# Changes to an antibody Fv against 4-hydroxyphenylacetate 3-monooxygenase reductase component

Target, 4-hydroxyphenylacetate 3-monooxygenase reductase component: MHDDPHFSKHYRDAMAHYAGHVQIVTTASGGVMRGVTATAACSVSDAPPTVLACVNRMNEHNAIFEESGNFALNTLAAHHRPLADAFAGFTGLSAEERFAMAEWEVEASGAPVLADALASFDCRLVEAKAMTTHWILIGEVVSVKMSAPGEALLYYRRGYHYLS

Starting Fv, numbered sequentially along each chain: VH: QVHLQQSGAELLRPGTSVKMSCKASGYNFNVHWIGWTKQRPGHGLEWIGDIFPYFGITNYNEKFKGKATLTADKSSSTAYMQFSSLTSEDSAIYYCARHQRSIVLPNYDYYWGQGTSVTVSS VL: DIILTQDELSNPVTSGESVSISCRSSKSFPYRSGQVRLNWFLQRPGQSPQLLIYLASNRASGVSDRFSGSGSGTDFTLEISRVKAEDVGVYYCQQQYLNPITFGGGTKLEIK

The two are predicted to dock like this:
Amino acid sequence: MHDDPHFSKHYRDAMAHYAGHVQIVTTASGGVMRGVTATAACSVSDAPPTVLACVNRMNEHNAIFEESGNFALNTLAAHHRPLADAFAGFTGLSAEERFAMAEWEVEASGAPVLADALASFDCRLVEAKAMTTHWILIGEVVSVKMSAPGEALLYYRRGYHYLS
Amino acid sequence: QVHLQQSGAELLRPGTSVKMSCKASGYNFNVHWIGWTKQRPGHGLEWIGDIFPYFGITNYNEKFKGKATLTADKSSSTAYMQFSSLTSEDSAIYYCARHQRSIVLPNYDYYWGQGTSVTVSS
Amino acid sequence: DIILTQDELSNPVTSGESVSISCRSSKSFPYRSGQVRLNWFLQRPGQSPQLLIYLASNRASGVSDRFSGSGSGTDFTLEISRVKAEDVGVYYCQQQYLNPITFGGGTKLEIK
Repeated sequence: MHDDPHFSKHYRDAMAHYAGHVQIVTTASGGVMRGVTATAACSVSDAPPTVLACVNRMNEHNAIFEESGNFALNTLAAHHRPLADAFAGFTGLSAEERFAMAEWEVEASGAPVLADALASFDCRLVEAKAMTTHWILIGEVVSVKMSAPGEALLYYRRGYHYLS
Repeated sequence: QVHLQQSGAELLRPGTSVKMSCKASGYNFNVHWIGWTKQRPGHGLEWIGDIFPYFGITNYNEKFKGKATLTADKSSSTAYMQFSSLTSEDSAIYYCARHQRSIVLPNYDYYWGQGTSVTVSS
Repeated sequence: DIILTQDELSNPVTSGESVSISCRSSKSFPYRSGQVRLNWFLQRPGQSPQLLIYLASNRASGVSDRFSGSGSGTDFTLEISRVKAEDVGVYYCQQQYLNPITFGGGTKLEIK
């Protein structure tokens, strides 16, 4: 088994070289909202439009991602860096306080969508597959929004970078 | 119970600077937007910009960029606006207001301070 | 910048009448979930502005049901039924869709 702490650290060190566009994965149900900063997201298909995102299921606050039937991928620009830190849990802000930082709307799925995201992918949840410490959320995209072009916010070698 | 108390009237000479304050009470200042608006007689309301105090995130109306500087002191729950290079066109009432940018949050409210009168005389 | 245009009321209004105040936008606001980032404020003489309507059609807390907002695209309306003396002041529309946030020029309501 590969649950050795030394191998896990080596794995994380190697994964730090995997550059990712920073996302906020959001959901809502029953008046409760949740969002998490993530880079483990990608397109699955364009026929039909389908995306996936990985969300830590060991955090009890993330249970809503399985239960809600929706999620959105909100692709961040460079100026969203404080928002990325807040939704990563680095600031100690509550969920309501994190959502107060920016302009959020609701589209077709009920998930919160960031109004000025570089791109947003509003999804109906197809499956939340439990895999080790995470759910793999598979979503059919039911609405897409794009904002004016801007610098992309990337995460690489444990730091933020900008791509224009 | 949300209250925004603005600093008192200012009489100033052209070419000088002014820094006016907006002290907040009755809520968590750090995690709400404070916007600033100019009102001249006969000219309506003109938005200057806003600030999110926790991170110091600012948005400026391009017309006031370089003219206005928005800051916040989290420890005193006070927002500030500084105007530079004053002219007679800067004579106005200036309001601070707590406003909300997210429409998914409950209790969409907008609270205004009482205004600060600025007079620039030659 | 988004320009909001408000028409003047032609005459002072008789107490008890209904009045409509218009706000026209230089740019259409896209709708998602049917809500539009357009607000209405009343500024009574000598006072700060007060929020009346948010997101085009929602009454702010404590605002009389005599006030209602409607509209979409570029055309928005504030309706005031059974106008009272306390309704005297200047009415402003405001958009929060794009920075800079902008206001209409204001519509003055007077009672004869």

All structures and effects on binding below were computed, not measured.

## Round 1: heavy-chain S102N and L105F

Heavy-chain S102N and L105F were predicted to weaken binding greatly relative to the starting design, which remained the parent. In CDR-H3, S102 had lain against target W104, and L105 against target helix residues E96, F99 and A100. The variant could not be placed reliably, perhaps because the larger side chains crowded these sites.

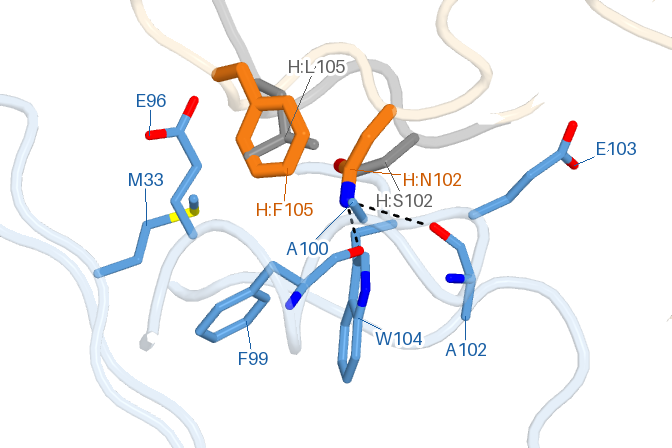
Heavy-chain L105F and S102N near target F99, A100 and W104, with old side chains gray, new ones orange and target residues blue. In every panel, a dashed line is a polar contact in that particular model; the discussion ignores those that don't recur across predictions.

## Round 2: heavy-chain V104F, light-chain S33F

With heavy-chain V104F and light-chain S33F, predicted affinity decreased sharply. V104 had nestled against target M33, W104 and E105, while S33 in CDR-L1 grazed target V106 and E107. No dependable complex emerged, and either new ring may have been too bulky.

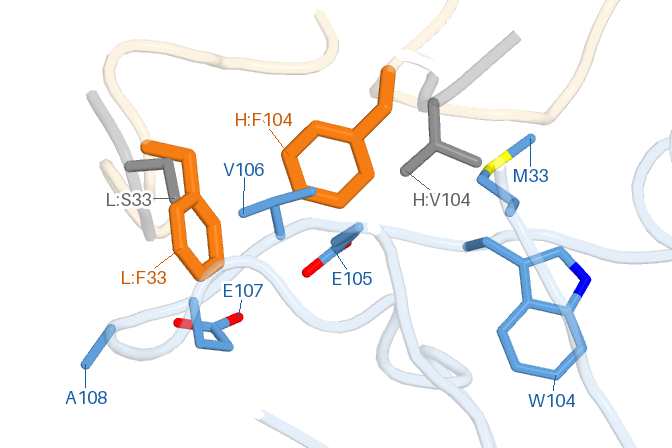
Heavy-chain V104F and light-chain S33F near target M33, W104 and E107, overlaid on the parent's pose.

## Round 3: heavy-chain L105F, light-chain R32V and S33D

Heavy-chain L105F with light-chain R32V and S33D scored far below the parent. The binding geometry was uncertain. Valine could not keep R32's salt bridge to target E107, and aspartate brought negative charge near that glutamate. The L105F shared with round 1 was also suspect.

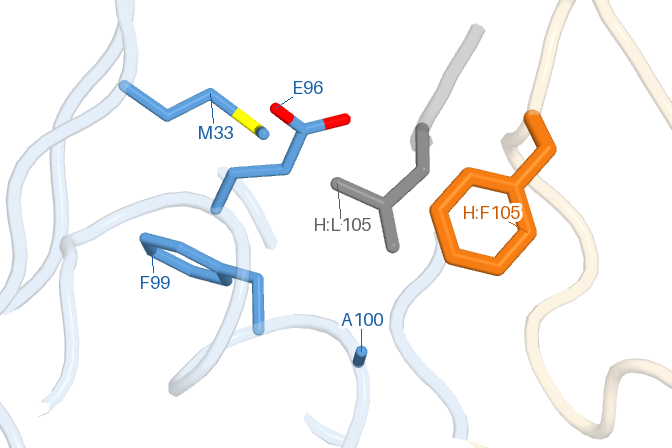
Heavy-chain L105F beside target E96, F99 and A100, overlaid on the parent's pose.

## Round 4: heavy-chain I57F and S102Y

Predicted binding was much weaker with heavy-chain I57F and S102Y. I57 in CDR-H2 had rested on target P82, and S102 on target W104. The variant found no convincing orientation. Both replacements tried at 102 were larger than serine, suggesting limited room, although neither was tested alone.

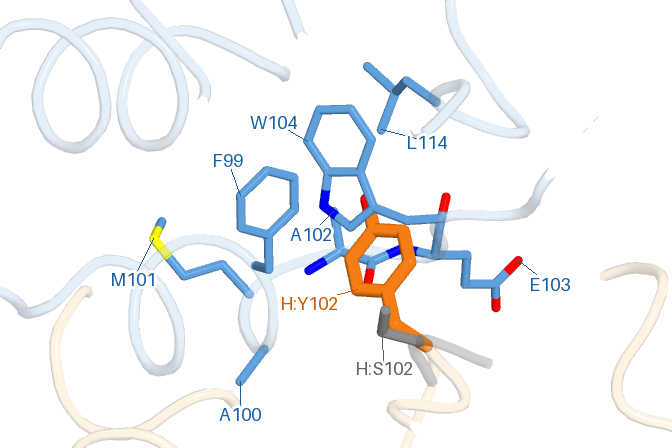
Heavy-chain S102Y near target F99 and W104, superimposed on the parent's pose.

## Round 5: heavy-chain H32Q, light-chain R32K and P100I

Heavy-chain H32Q with light-chain R32K and P100I was predicted to strengthen binding, and this variant became the parent. Light-chain R32 had paired with target E107 but sat near the like charge of target K145. Lysine lost the salt bridge and the apparent repulsion, still touched E107, and hydrogen-bonded to target S143 and, through its backbone, E105.

Light-chain Y31 gained a hydrogen bond to target E103, while light-chain R37 lost its salt bridge to E105. The other two changed positions made no persistent contact, but indirect contributions could not be excluded.

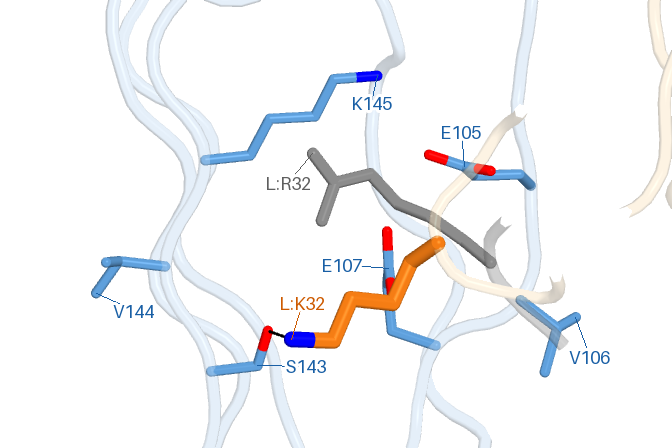
Light-chain R32K among target E105, E107, S143 and K145.

## Round 6: heavy-chain F55W, light-chain Y31F

Heavy-chain F55W with light-chain Y31F ranked far worse than the new parent. F55 had covered a largely nonpolar patch of target P82, A86, T91 and M101, which tryptophan may have overfilled. Y31F removed the hydroxyl available for bonding to target E103. The complex was too uncertain to assign new contacts.

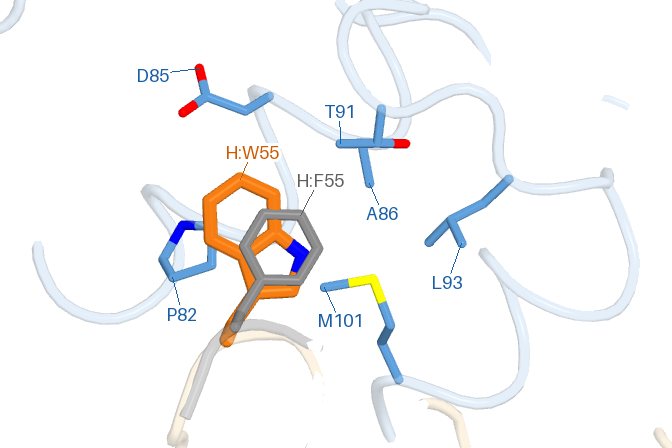
Heavy-chain F55W beside target P82, A86, T91 and M101.

## Round 7: heavy-chain Y54S and L105A, light-chain L98G

Predicted affinity fell steeply with heavy-chain Y54S and L105A plus light-chain L98G. Y54 had contacted target T91 and L93, L105 the target helix, and L98 in CDR-L3 target A115 and D116. No reliable placement was found, plausibly because all three truncations removed packing surface.

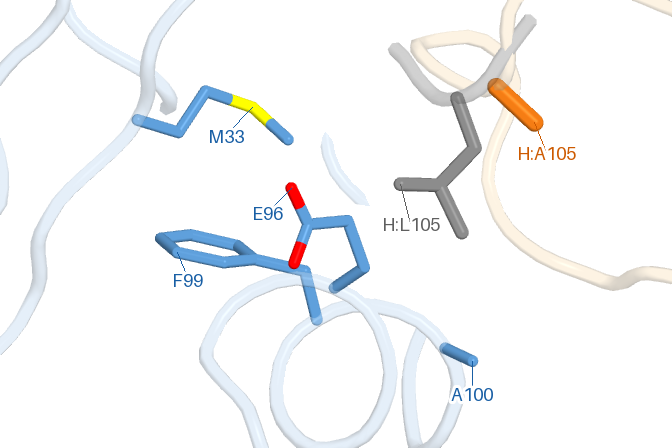
Heavy-chain L105A near target E96, F99 and A100.

## Round 8: heavy-chain R101M, light-chain R37Q and L98Y

Heavy-chain R101M with light-chain R37Q and L98Y scored well below the parent. Methionine touched target A102 and E103 but could not replace R101's salt bridge to E103. Y98 still met target A115 and D116 but lost the backbone hydrogen bond to E103, and light-chain N99 lost its bond to D116. Position 37 stayed marginal. The lost polar contacts probably accounted for the decline.

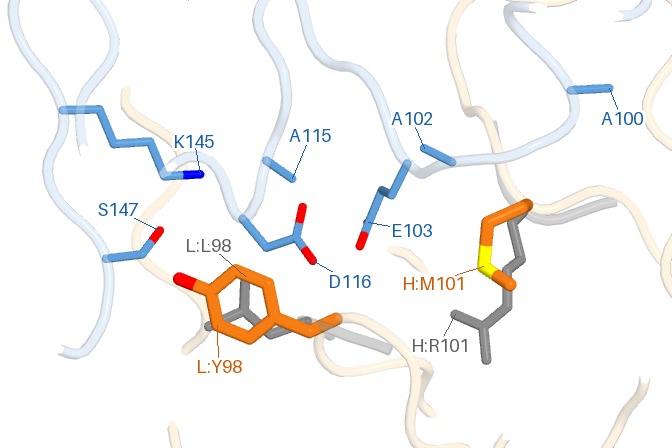
Light-chain L98Y and heavy-chain R101M around target E103, A115 and D116.

## Round 9: heavy-chain F52Y and R101A, light-chain K32F

Heavy-chain F52Y and R101A with light-chain K32F were predicted to weaken binding substantially. Y52 gained a hydrogen bond to the target E97 backbone but lost contact with A100. Alanine abolished the salt bridge to target E103, and F32 lacked lysine's bonds to target E105 and S143. As in round 8, the decline accompanied loss of R101's charge.

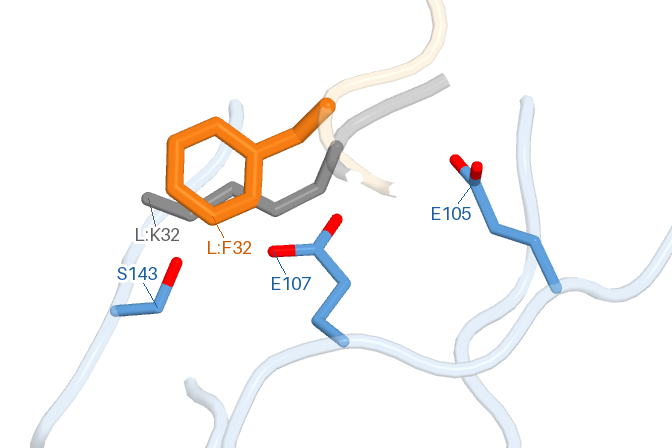
Light-chain K32F near target E105, E107 and S143.

## Round 10: heavy-chain F52W, light-chain L98V

The variant carrying heavy-chain F52W and light-chain L98V ranked worse. Tryptophan kept phenylalanine's contacts with target A100 and M101. The shorter valine retained the backbone bond to target E103 and contact with D116 but no longer reached A115. Light-chain Y31 also lost A115, and K32 its bond to target E105, suggesting a looser light-chain fit.

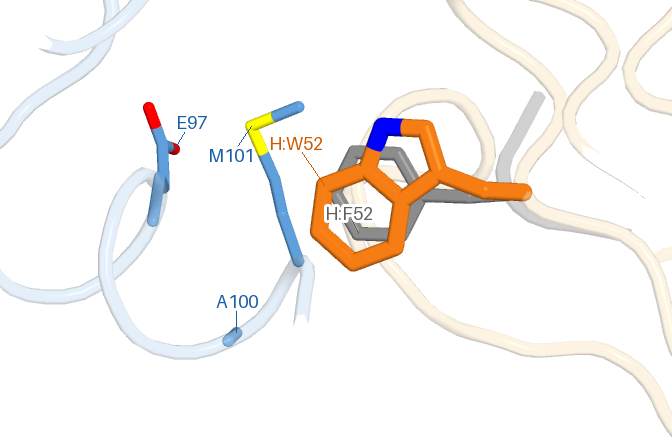
Heavy-chain F52W beside target E97, A100 and M101.

## Round 11: heavy-chain Y54M, light-chain Q35N

Predicted affinity increased with heavy-chain Y54M and light-chain Q35N, and both were carried forward. Methionine gave up tyrosine's packing and hydrogen bond with target T91 but stayed against L93, which heavy-chain F55 now also reached. A flexible nonpolar side chain may have suited this patch. N35 brushed target E105, where Q35 had made no lasting contact; neither change was isolated.

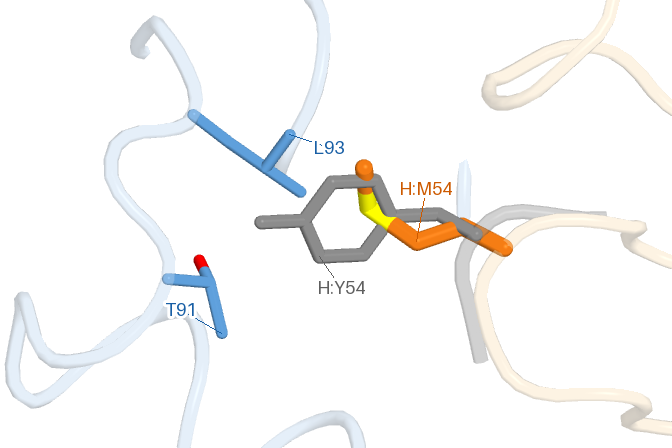
Heavy-chain Y54M next to target T91 and L93.

## Round 12: heavy-chain Y108W, light-chain R37A

Heavy-chain Y108W with light-chain R37A scored above the parent and replaced it. In that parent, R37 had touched target E103, hydrogen-bonded to the W104 backbone and formed a salt bridge with E105. Alanine kept none of these, and position 108 stayed off the target. Heavy-chain S102 gained a hydrogen bond to the target F99 backbone, while light-chain Q96 lost one to E103. These contacts did not readily explain the gain.

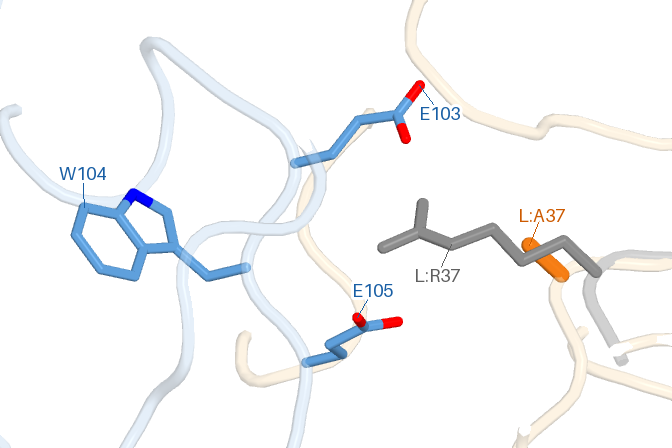
Light-chain R37A near target E103, W104 and E105.

## Round 13: heavy-chain F55W, light-chain S33D

Heavy-chain F55W and light-chain S33D made predicted binding much weaker. F55 had spanned target P82, T91, L93 and M101, whereas S33 only skimmed target V106. The variant had no trustworthy placement. Each change had appeared in an earlier large decline, so crowding at 55 and unfavorable charge at 33 both remained plausible.

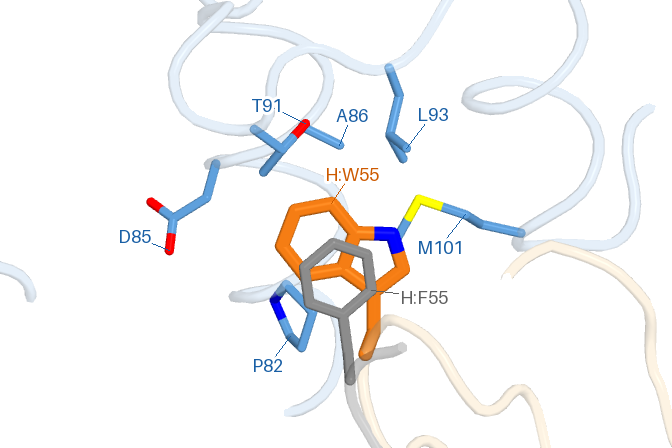
Heavy-chain F55W among target P82, T91, L93 and M101, overlaid on the parent's pose.

## Round 14: heavy-chain I103L, light-chain Q96S

With heavy-chain I103L and light-chain Q96S, predicted affinity decreased. Leucine preserved the backbone pairing with target W104 and contact with E105, but serine scarcely reached target E103, which Q96 had lain against. Heavy-chain M54, R101 and S102 lost packing against target L93, E103 and W104, respectively, perhaps outweighing contacts gained elsewhere.

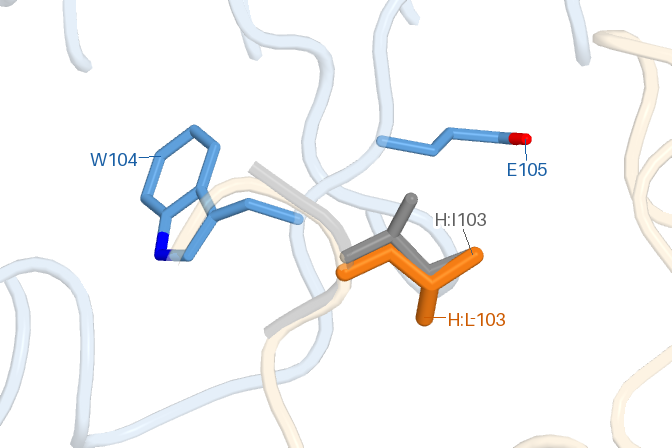
Heavy-chain I103L alongside target W104 and E105.

## Round 15: heavy-chain W108Y, light-chain L98G

Reverting heavy-chain 108 (W108Y) together with light-chain L98G ranked far worse. Glycine kept the backbone bond to target E103 but lost A115 and D116, consistent with a need for leucine's side chain. Backbone-mediated bonds from light-chain N99 to target E103 and heavy-chain S102 to target F99 also disappeared. Position 108 made no stable contact, though the reversion may have contributed.

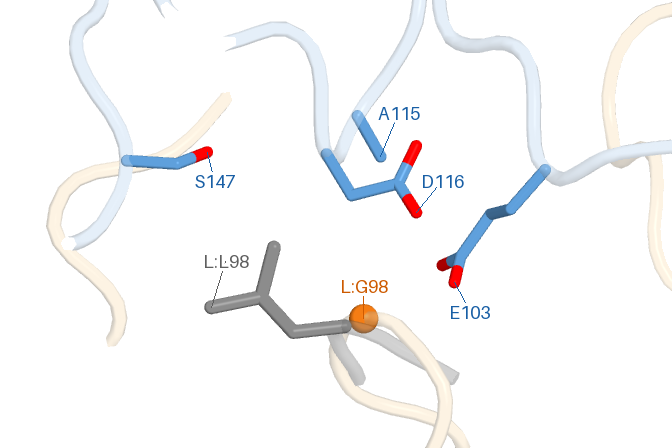
Light-chain L98G near target E103, A115 and D116.

## Round 16: heavy-chain F52S, light-chain S33V and L98H

Heavy-chain F52S with light-chain S33V and L98H scored far below the parent. Serine removed the ring that had met target M101, valine added bulk near target V106, and histidine put a polar ring where leucine had contacted target A115 and D116. With the geometry unresolved, the individual effects were unclear.

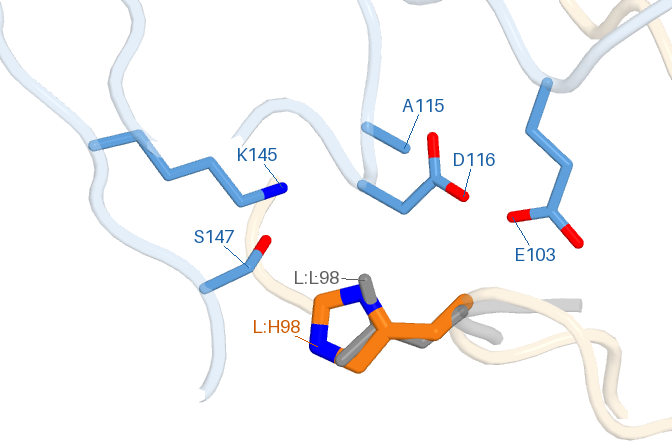
Light-chain L98H near target E103, A115 and D116, superimposed on the parent's pose.

## Round 17: heavy-chain F52I, light-chain Y31L

Heavy-chain F52I and light-chain Y31L were predicted to weaken binding greatly. F52 had rested against target M101, and Y31 had both touched and hydrogen-bonded to target E105. No credible complex was obtained, possibly because the aliphatic replacements supplied neither a flat ring nor a hydroxyl.

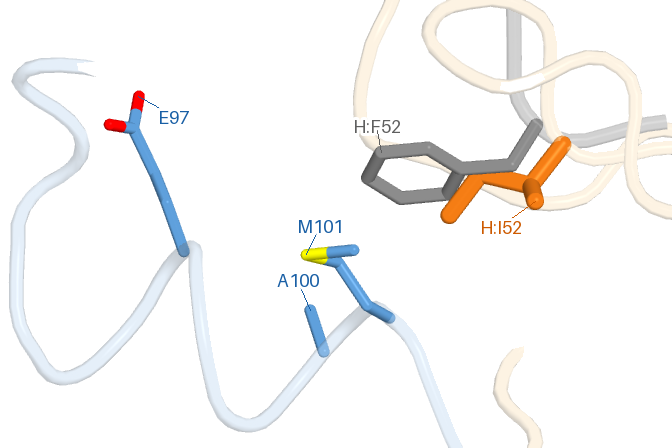
Heavy-chain F52I near target E97, A100 and M101.

## Final design and target preferences

The round 12 variant was the best overall, with a confidently modelled interface and much stronger predicted binding than the start. It carried heavy-chain H32Q, Y54M and Y108W and light-chain R32K, Q35N, R37A and P100I.

Final sequence: VH: QVHLQQSGAELLRPGTSVKMSCKASGYNFNVQWIGWTKQRPGHGLEWIGDIFPMFGITNYNEKFKGKATLTADKSSSTAYMQFSSLTSEDSAIYYCARHQRSIVLPNWDYYWGQGTSVTVSS VL: DIILTQDELSNPVTSGESVSISCRSSKSFPYKSGNVALNWFLQRPGQSPQLLIYLASNRASGVSDRFSGSGSGTDFTLEISRVKAEDVGVYYCQQQYLNIITFGGGTKLEIK

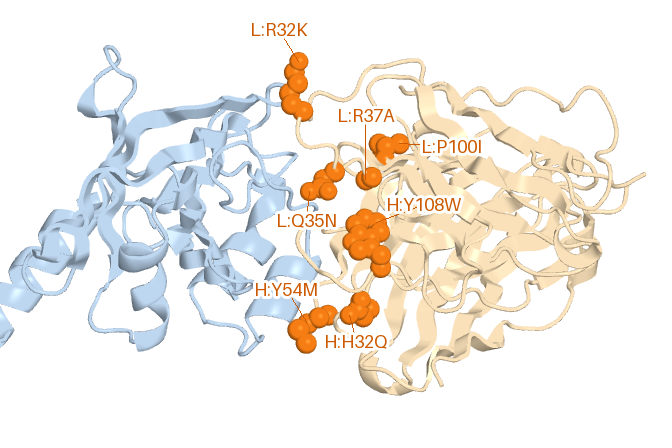
The final complex, with the target pale blue, the binder pale orange and side chains differing from the start as orange spheres.

Because changes always came in groups, preferences at single positions were inferred. The predictions favored nonpolar cover for target P82, L93 and M101 from heavy-chain W33, F52, M54, F55 and I57. In CDR-H3, they favored a small serine at 102, I103 and V104 pairing with the target W104 backbone, and leucine at 105 against the helix.

At the acidic target residues, they favored heavy-chain R101 as the charge partner of E103, light-chain Q96 beside it, and light-chain Y31 hydrogen-bonding to E105. Light-chain L98 and N99 supplied backbone bonds to E103, with leucine covering A115 and N99 bonding to D116. The salt bridges of light-chain R32 and R37 appeared dispensable.

The predictions disfavored combinations that enlarged heavy-chain 55, 57, 102, 104 or 105, removed the charge of heavy-chain R101, or replaced heavy-chain F52 or light-chain Y31, S33 or L98.